The target is a pilus assembly protein from Archaea.

Target sequence: MYADTDFFLALLKKNDWLKRNAERIYKNYKNEMWTSGLTLNELILISYREGNDPIEIVEKASRLIEIREPIIGTEGYLSACYLMKKYDMTPFDALHAVYCGKDAIISSDKKYDEIGLKRIKLEEK

Starting nanobody (VHH), numbered sequentially along the chain: EVQLVESGGGLVQPGGSLRLSCAASGFTFRNYYMSWVRQAPGKGLEWVSYISPRGSTTNYADSVKGRFTISRDNSKNTLYLQMNSLRAEDTASYYCARNFLRPRVIDVWGQGTLVTVSS

Computed backbone of the complex, before any changes:
Amino acid sequence: MYADTDFFLALLKKNDWLKRNAERIYKNYKNEMWTSGLTLNELILISYREGNDPIEIVEKASRLIEIREPIIGTEGYLSACYLMKKYDMTPFDALHAVYCGKDAIISSDKKYDEIGLKRIKLEEK
Amino acid sequence: EVQLVESGGGLVQPGGSLRLSCAASGFTFRNYYMSWVRQAPGKGLEWVSYISPRGSTTNYADSVKGRFTISRDNSKNTLYLQMNSLRAEDTASYYCARNFLRPRVIDVWGQGTLVTVSS
């Protein structure tokens, strides 16, 4: 199952309101989880914006969950653009949906339900 | 210059209602997730709610579900929080916030508006 950046933020931030839910999901599914380099890119951007150490965040994320590097090609990027236009998705949300493919996605973003992905609901206990 | 300006705070009795507004300027409002965050006196920040760029997706903290409604009007660059069935524990400064990339990451804060719920 694919974890988006939202899951890592919930798990790694000290006072995130979804932290307990993220910890429960991690304990239950950690051996079945993966994410993409897109998540690492977002974590780097967020760390840069917040003035945090991106090396520390990337190292922590890479120890927690398998990182895969799927090749989505131009067709994958175009699919993300269509998702953005059709479903009110931000660029990274749409790209996560494309990288996720047919897997279930672990996220608090209800938009993934709307586009027909199977979602492990981070916001639910 | 990016600005978020909250209004609509005040004193209200328990069980009452208030509607907060946040006027946004200096950025393309319709492209951003927006959030409400609150801080009770002497306490840390508590995330309250977020809303997607067009308003199609909303989310709420358990403490406010069913009582608070987040909304936005992209034609007026304005974010709203309708607060019903207010309780003493809702007493806080309420901050409008712009999200960066993810609904739980904030890069711009408003100055806040005080809501006091007292009998």

None of these binders has been made or tested; all structures and binding effects are computed predictions.

## Variant 1: Arg54Lys/Thr58Leu

The Arg54Lys/Thr58Leu variant is predicted to bind about as well as the starting design. In CDR2, Lys54 keeps arginine's packing and backbone hydrogen bond with target Asp88 but loses the salt bridge. Thr58 only grazes target Lys110, and Leu58 finds no stable partner. The salt bridge seems dispensable here, and the starting design remains the current lead.

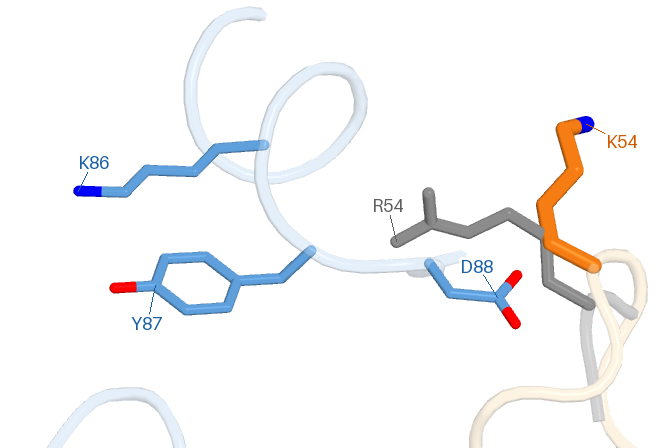
Arg54Lys near target Lys86, Tyr87 and Asp88, with the old side chain gray, the new one orange and target residues blue. Throughout, dashed lines are the polar contacts of just the one model drawn; only those that persist from model to model count as bonds in the text.

## Variant 2: Leu101Tyr

For Leu101Tyr, the prediction is a steep decline in affinity from the current lead. Leu101, in CDR3, rests against target Leu45 and Phe92, whereas the tyrosine variant cannot be placed reliably on the target. A rigid ring with a polar tip may fit this hydrophobic spot poorly. Leucine stays.

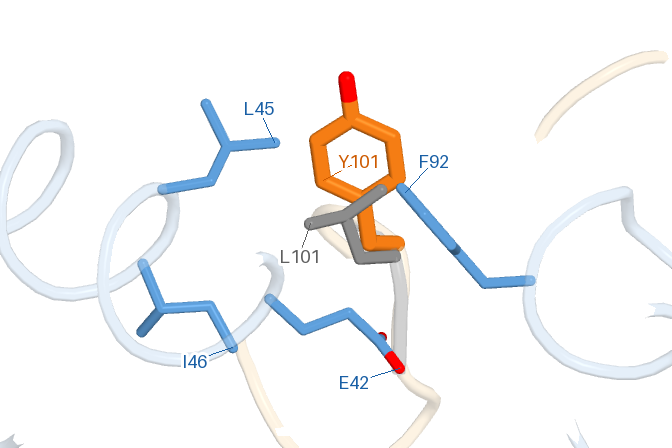
Leu101Tyr with target Glu42, Leu45, Ile46 and Phe92.

## Variant 3: Leu101Phe

In silico, Leu101Phe should lower affinity, and it is not kept. Again, leucine's packing against target Leu45 and Phe92 gives way to an uncertain binding mode. Phenylalanine lacks tyrosine's hydroxyl, so the ring's size or shape is probably part of the problem with both.

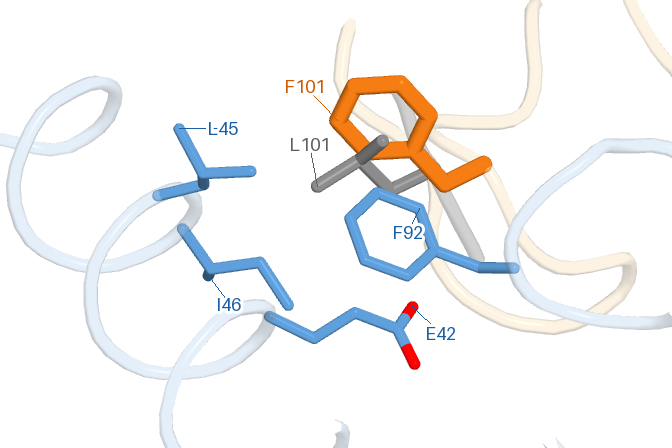
Leu101Phe among target Glu42, Leu45, Ile46 and Phe92.

## Variant 4: Pro53Ser/Arg104Tyr

Pro53Ser/Arg104Tyr is modelled as roughly as effective a binder as the current lead. Ser53, in CDR2, loses proline's faint contact with target Asp88 and Thr90. In CDR3, Tyr104 still packs against target Trp17 and Leu18 and adds Ser108, but gives up arginine's contact with Asp6 and salt bridge to Asp16.

Elsewhere, binder Val37 and Leu45 reach target Trp17, while binder Tyr33 loses its hydrogen bond to target Asp93. Gains and losses may cancel, and neither change is adopted.

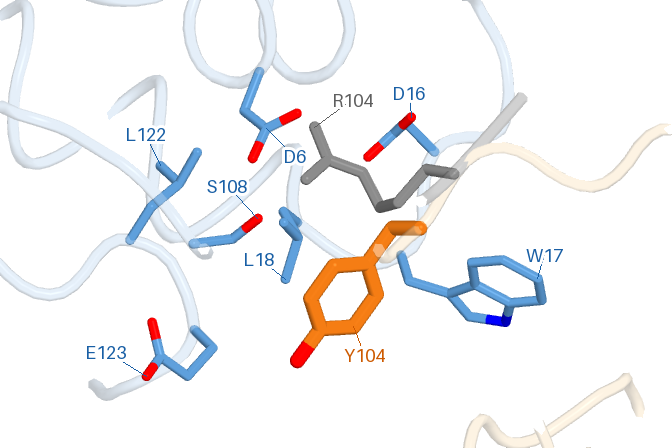
Arg104Tyr with nearby target residues, including Asp16, Trp17, Leu18 and Ser108.

## Variant 5: Val105Ile

With Val105Ile, predicted affinity holds. Val105, in CDR3, packs against target Ile46, and the larger isoleucine also reaches Leu9 and Lys13. Touching more of the target brings no evident benefit, so valine remains.

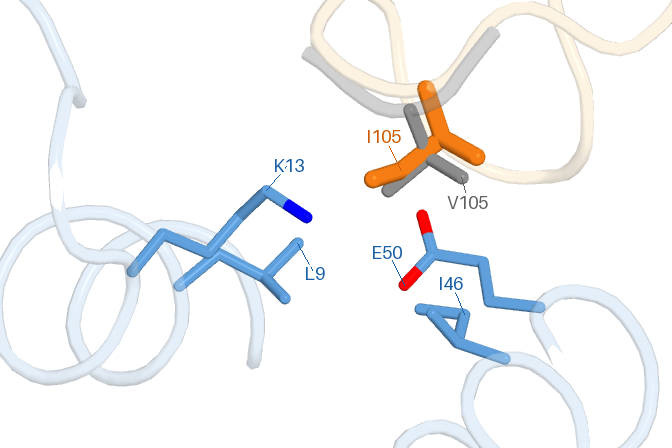
Val105Ile beside target Leu9, Lys13, Ile46 and Glu50.

## Variant 6: Phe100Leu

The Phe100Leu variant is expected to bind worse than the current lead. Phe100, in CDR3, lies against target Ile46 and Arg49; with leucine, no dependable arrangement of the complex emerges. A flat ring can cover both a hydrophobic side chain and an arginine, which may be why leucine is a poor substitute. Phenylalanine is retained.

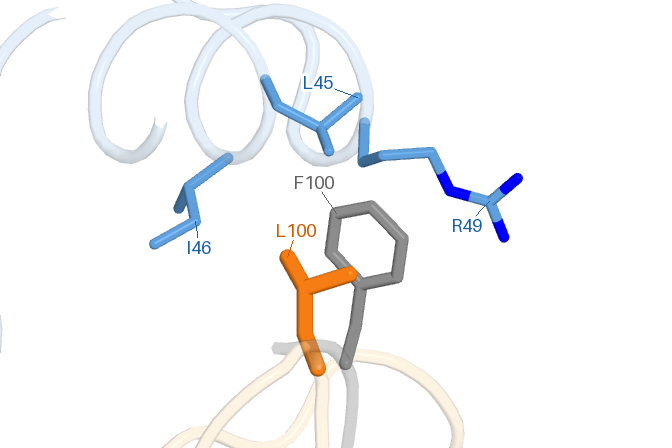
Phe100Leu near target Leu45, Ile46 and Arg49.

## Variant 7: Ser56Tyr

For Ser56Tyr, computed affinity shows no real departure from the current lead. Ser56, in CDR2, hydrogen-bonds to target Asp88 and Lys111, while tyrosine simply packs against Asp88. The new packing may make up for the lost bonds. The change is not carried forward.

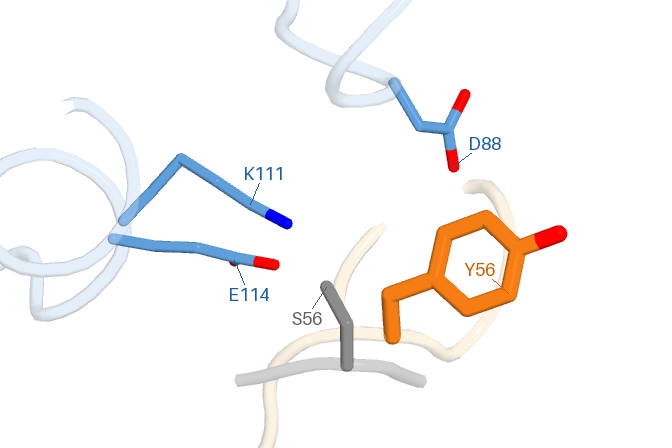
Ser56Tyr with target Asp88, Lys111 and Glu114.

## Variant 8: Thr57Val/Arg102Lys

In silico, Thr57Val/Arg102Lys should raise affinity, and this variant becomes the current lead. In CDR2, Thr57 scarcely reaches target Lys111, whereas Val57 packs against it, plausibly along the hydrocarbon part of the lysine.

In CDR3, Lys102 preserves arginine's salt bridges to target Asp4, Glu42 and Asp93, so either positive side chain can serve this acidic cluster. Binder Leu101 also gains contact with target Ile46. Because the changes come together, neither can be given the credit alone.

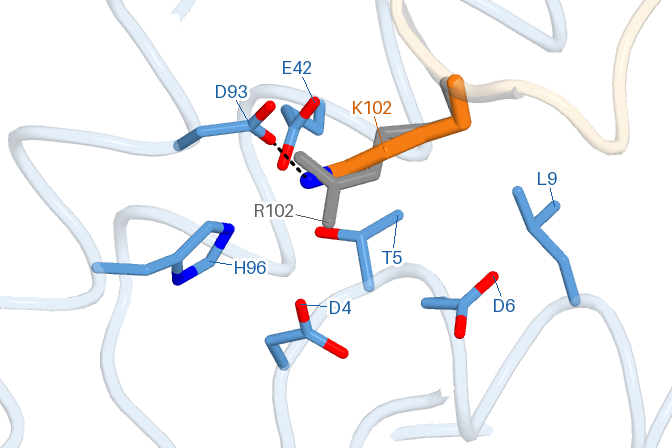
Arg102Lys with surrounding target residues, including Asp4, Glu42 and Asp93.

## Variant 9: Arg104Lys

Arg104Lys is a weaker predicted binder than the current lead and is set aside. In the lead, Arg104 forms salt bridges with target Asp6 and Asp16, hydrogen-bonds to Ser108 and packs against Leu9, Trp17 and Leu18. Lysine keeps only the Trp17 contact. Charge alone appears insufficient, perhaps because lysine lacks arginine's broad, flat end.

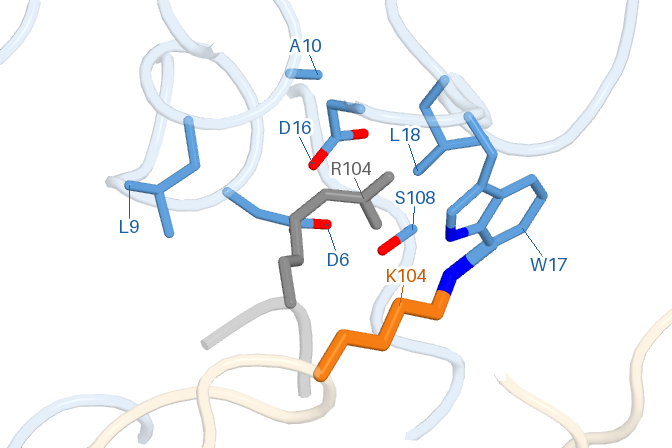
Arg104Lys with target residues including Asp6, Asp16, Trp17 and Leu18.

## Variant 10: Val105Ile

When Val105Ile is made on the current lead, predicted affinity decreases. Valine here already touches target Leu9 and Ile46. Isoleucine adds Lys13 and Glu50, while binder Arg104 loses its packing against target Leu18. The extra bulk may disturb its neighbor in this background, though it was neutral in the starting design. Valine stays.

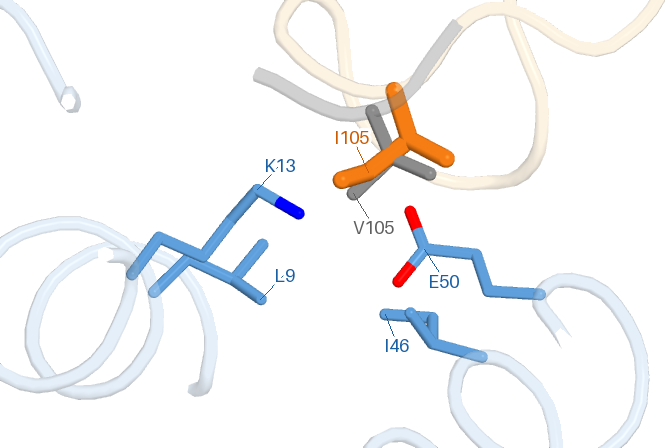
Val105Ile among target Leu9, Lys13, Ile46 and Glu50.

## Variant 11: Arg104Tyr

The Arg104Tyr variant is predicted to bind better and takes over as the current lead. Tyrosine gives up the salt bridges to target Asp6 and Asp16 and packs against Trp17, Leu18 and Ser108. The binder's framework also engages target Trp17, through Val37 packing and a backbone hydrogen bond from Leu45, although CDR2 loses some hydrogen bonds.

Taken with the lysine result, this suggests that a broad packing surface matters more than charge at position 104. The same change gave no gain in variant 4, where both the background and residue 53 differed.

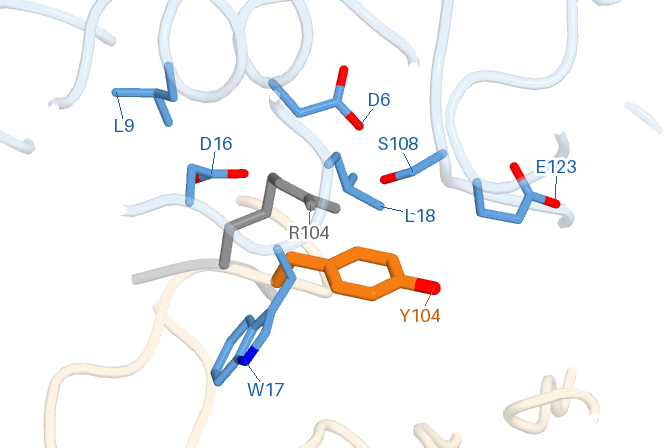
Arg104Tyr with target residues including Asp6, Asp16, Trp17, Leu18 and Ser108.

## Variant 12: Asp107Glu

For Asp107Glu, the prediction is a large decline from the current lead, so aspartate is kept. Glu107, in CDR3, retains the salt bridge to target Arg49 but no longer packs against it. In CDR2, Ser56 and Val57 lose target Glu114, and Asn59 loses target Glu123. The longer side chain may shift the binder, but the contacts do not fully explain so large an effect.

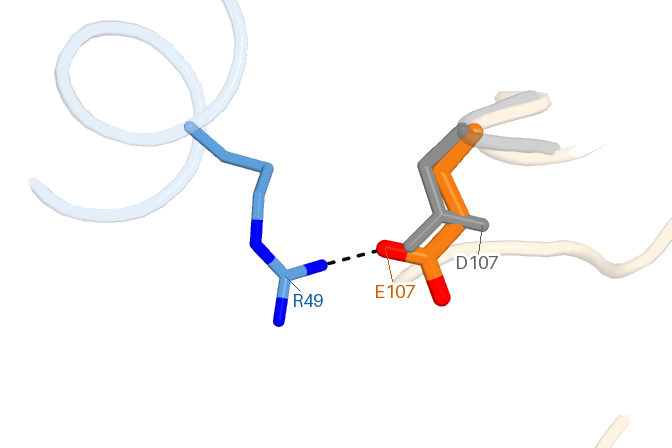
Asp107Glu beside target Arg49.

## Variant 13: Arg54Ser/Leu101Gly

In silico, Arg54Ser/Leu101Gly should lower affinity sharply, and both changes are dropped. Ser54 replaces the salt bridge to target Asp88 with hydrogen bonds. Gly101 has no side chain to replace leucine's packing against target Glu42, Leu45 and Ile46. That empty space is the likelier cause, since variant 1 tolerates losing the salt bridge, but the two effects are not separated.

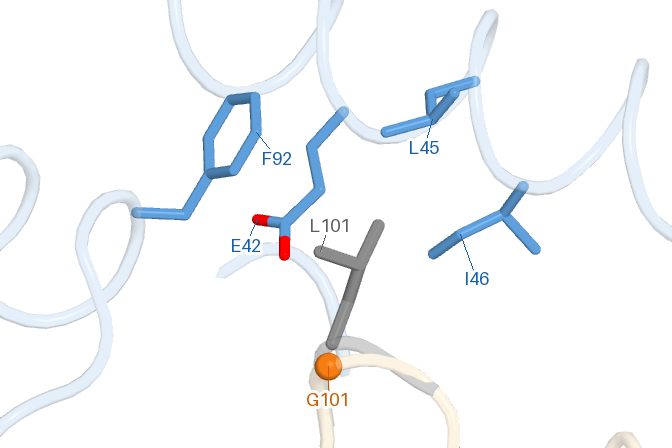
Leu101Gly with target Glu42, Leu45, Ile46 and Phe92.

## Variant 14: Pro53Leu

Pro53Leu is modelled as a stronger binder and becomes the current lead. Proline only brushes target Asp88 and Thr90, whereas leucine packs against Thr90, taking over that contact from binder Tyr33. A longer nonpolar side chain probably fills the space beside this target loop better than proline does, or than serine did in variant 4.

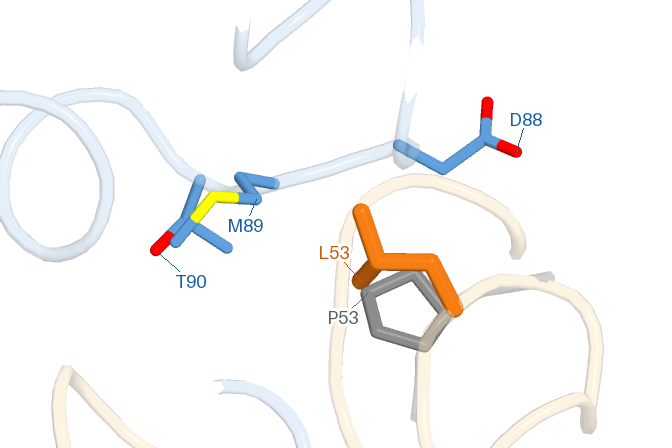
Pro53Leu near target Asp88, Met89 and Thr90.

## Variant 15: Pro103Ala

As a result of Pro103Ala, predicted affinity falls steeply. Pro103, in CDR3, packs against target Asp109, while alanine makes only a glancing contact with Ser108. Neighboring Lys102 also loses its packing against target Asp4. Proline restricts the backbone, so it may hold the loop in shape as well as touching the target. It is retained.

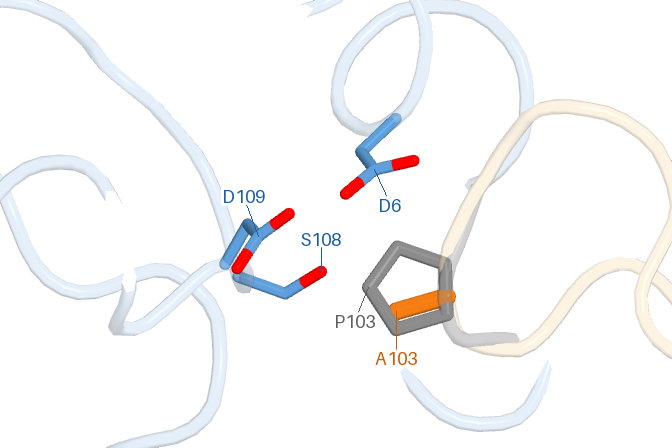
Pro103Ala with target Asp6, Ser108 and Asp109.

## Variant 16: Lys102Ala

The Lys102Ala variant is expected to bind far worse and is not kept. Lys102 forms salt bridges with target Asp4, Glu42 and Asp93 and packs against Asp4, Thr5 and Asp6. Alanine keeps only the Asp6 contact, and binder Val105 loses target Ile46. Leaving the acidic cluster without a positive partner is the probable cause.

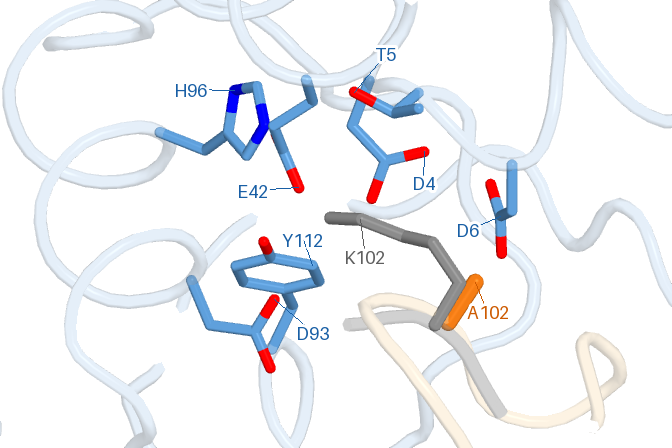
Lys102Ala with surrounding target residues, including Asp4, Asp6, Glu42 and Asp93.

## The final design and what the target favors

The best design is variant 14, which carries Pro53Leu/Thr57Val/Arg102Lys/Arg104Tyr. It is predicted to bind far better than the starting design, and its interface is modelled with confidence.

Final sequence: EVQLVESGGGLVQPGGSLRLSCAASGFTFRNYYMSWVRQAPGKGLEWVSYISLRGSVTNYADSVKGRFTISRDNSKNTLYLQMNSLRAEDTASYYCARNFLKPYVIDVWGQGTLVTVSS

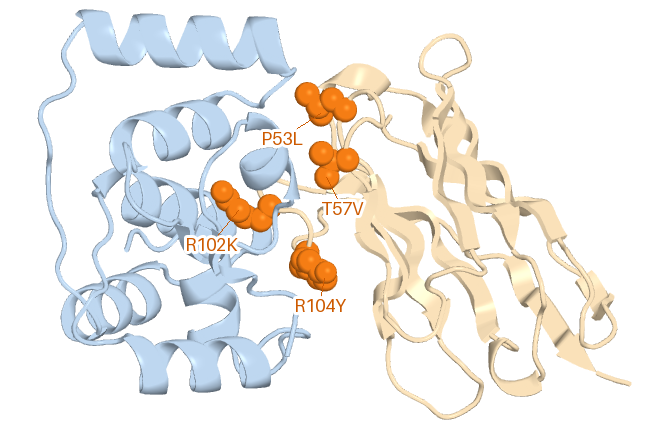
The final complex, with the target pale blue, the binder pale orange and side chains that differ from the start as orange spheres.

In the predictions, the binder's CDR3 carries much of the interface. They favor a long, positive side chain at 102, facing target Asp4, Glu42 and Asp93. Against the target helix bearing Leu45, Ile46 and Arg49, they favor phenylalanine at 100, leucine at 101, valine at 105 and aspartate at 107. Proline suits 103, and tyrosine at 104 suits target Trp17 and Leu18, with the binder's framework also meeting Trp17.

CDR2 appears more tolerant. The predictions favor leucine at 53 against target Thr90, and possibly valine at 57 against Lys111, though valine was introduced only alongside Arg102Lys.

The predictions argue against aromatic rings at 101 and probably glycine there too, against trimming 102 or 103 to alanine, and against extra bulk at 105. Even conservative swaps, such as lysine at 104 or glutamate at 107, lower predicted affinity, so a side chain here seems to need the right shape and reach as well as suitable chemistry.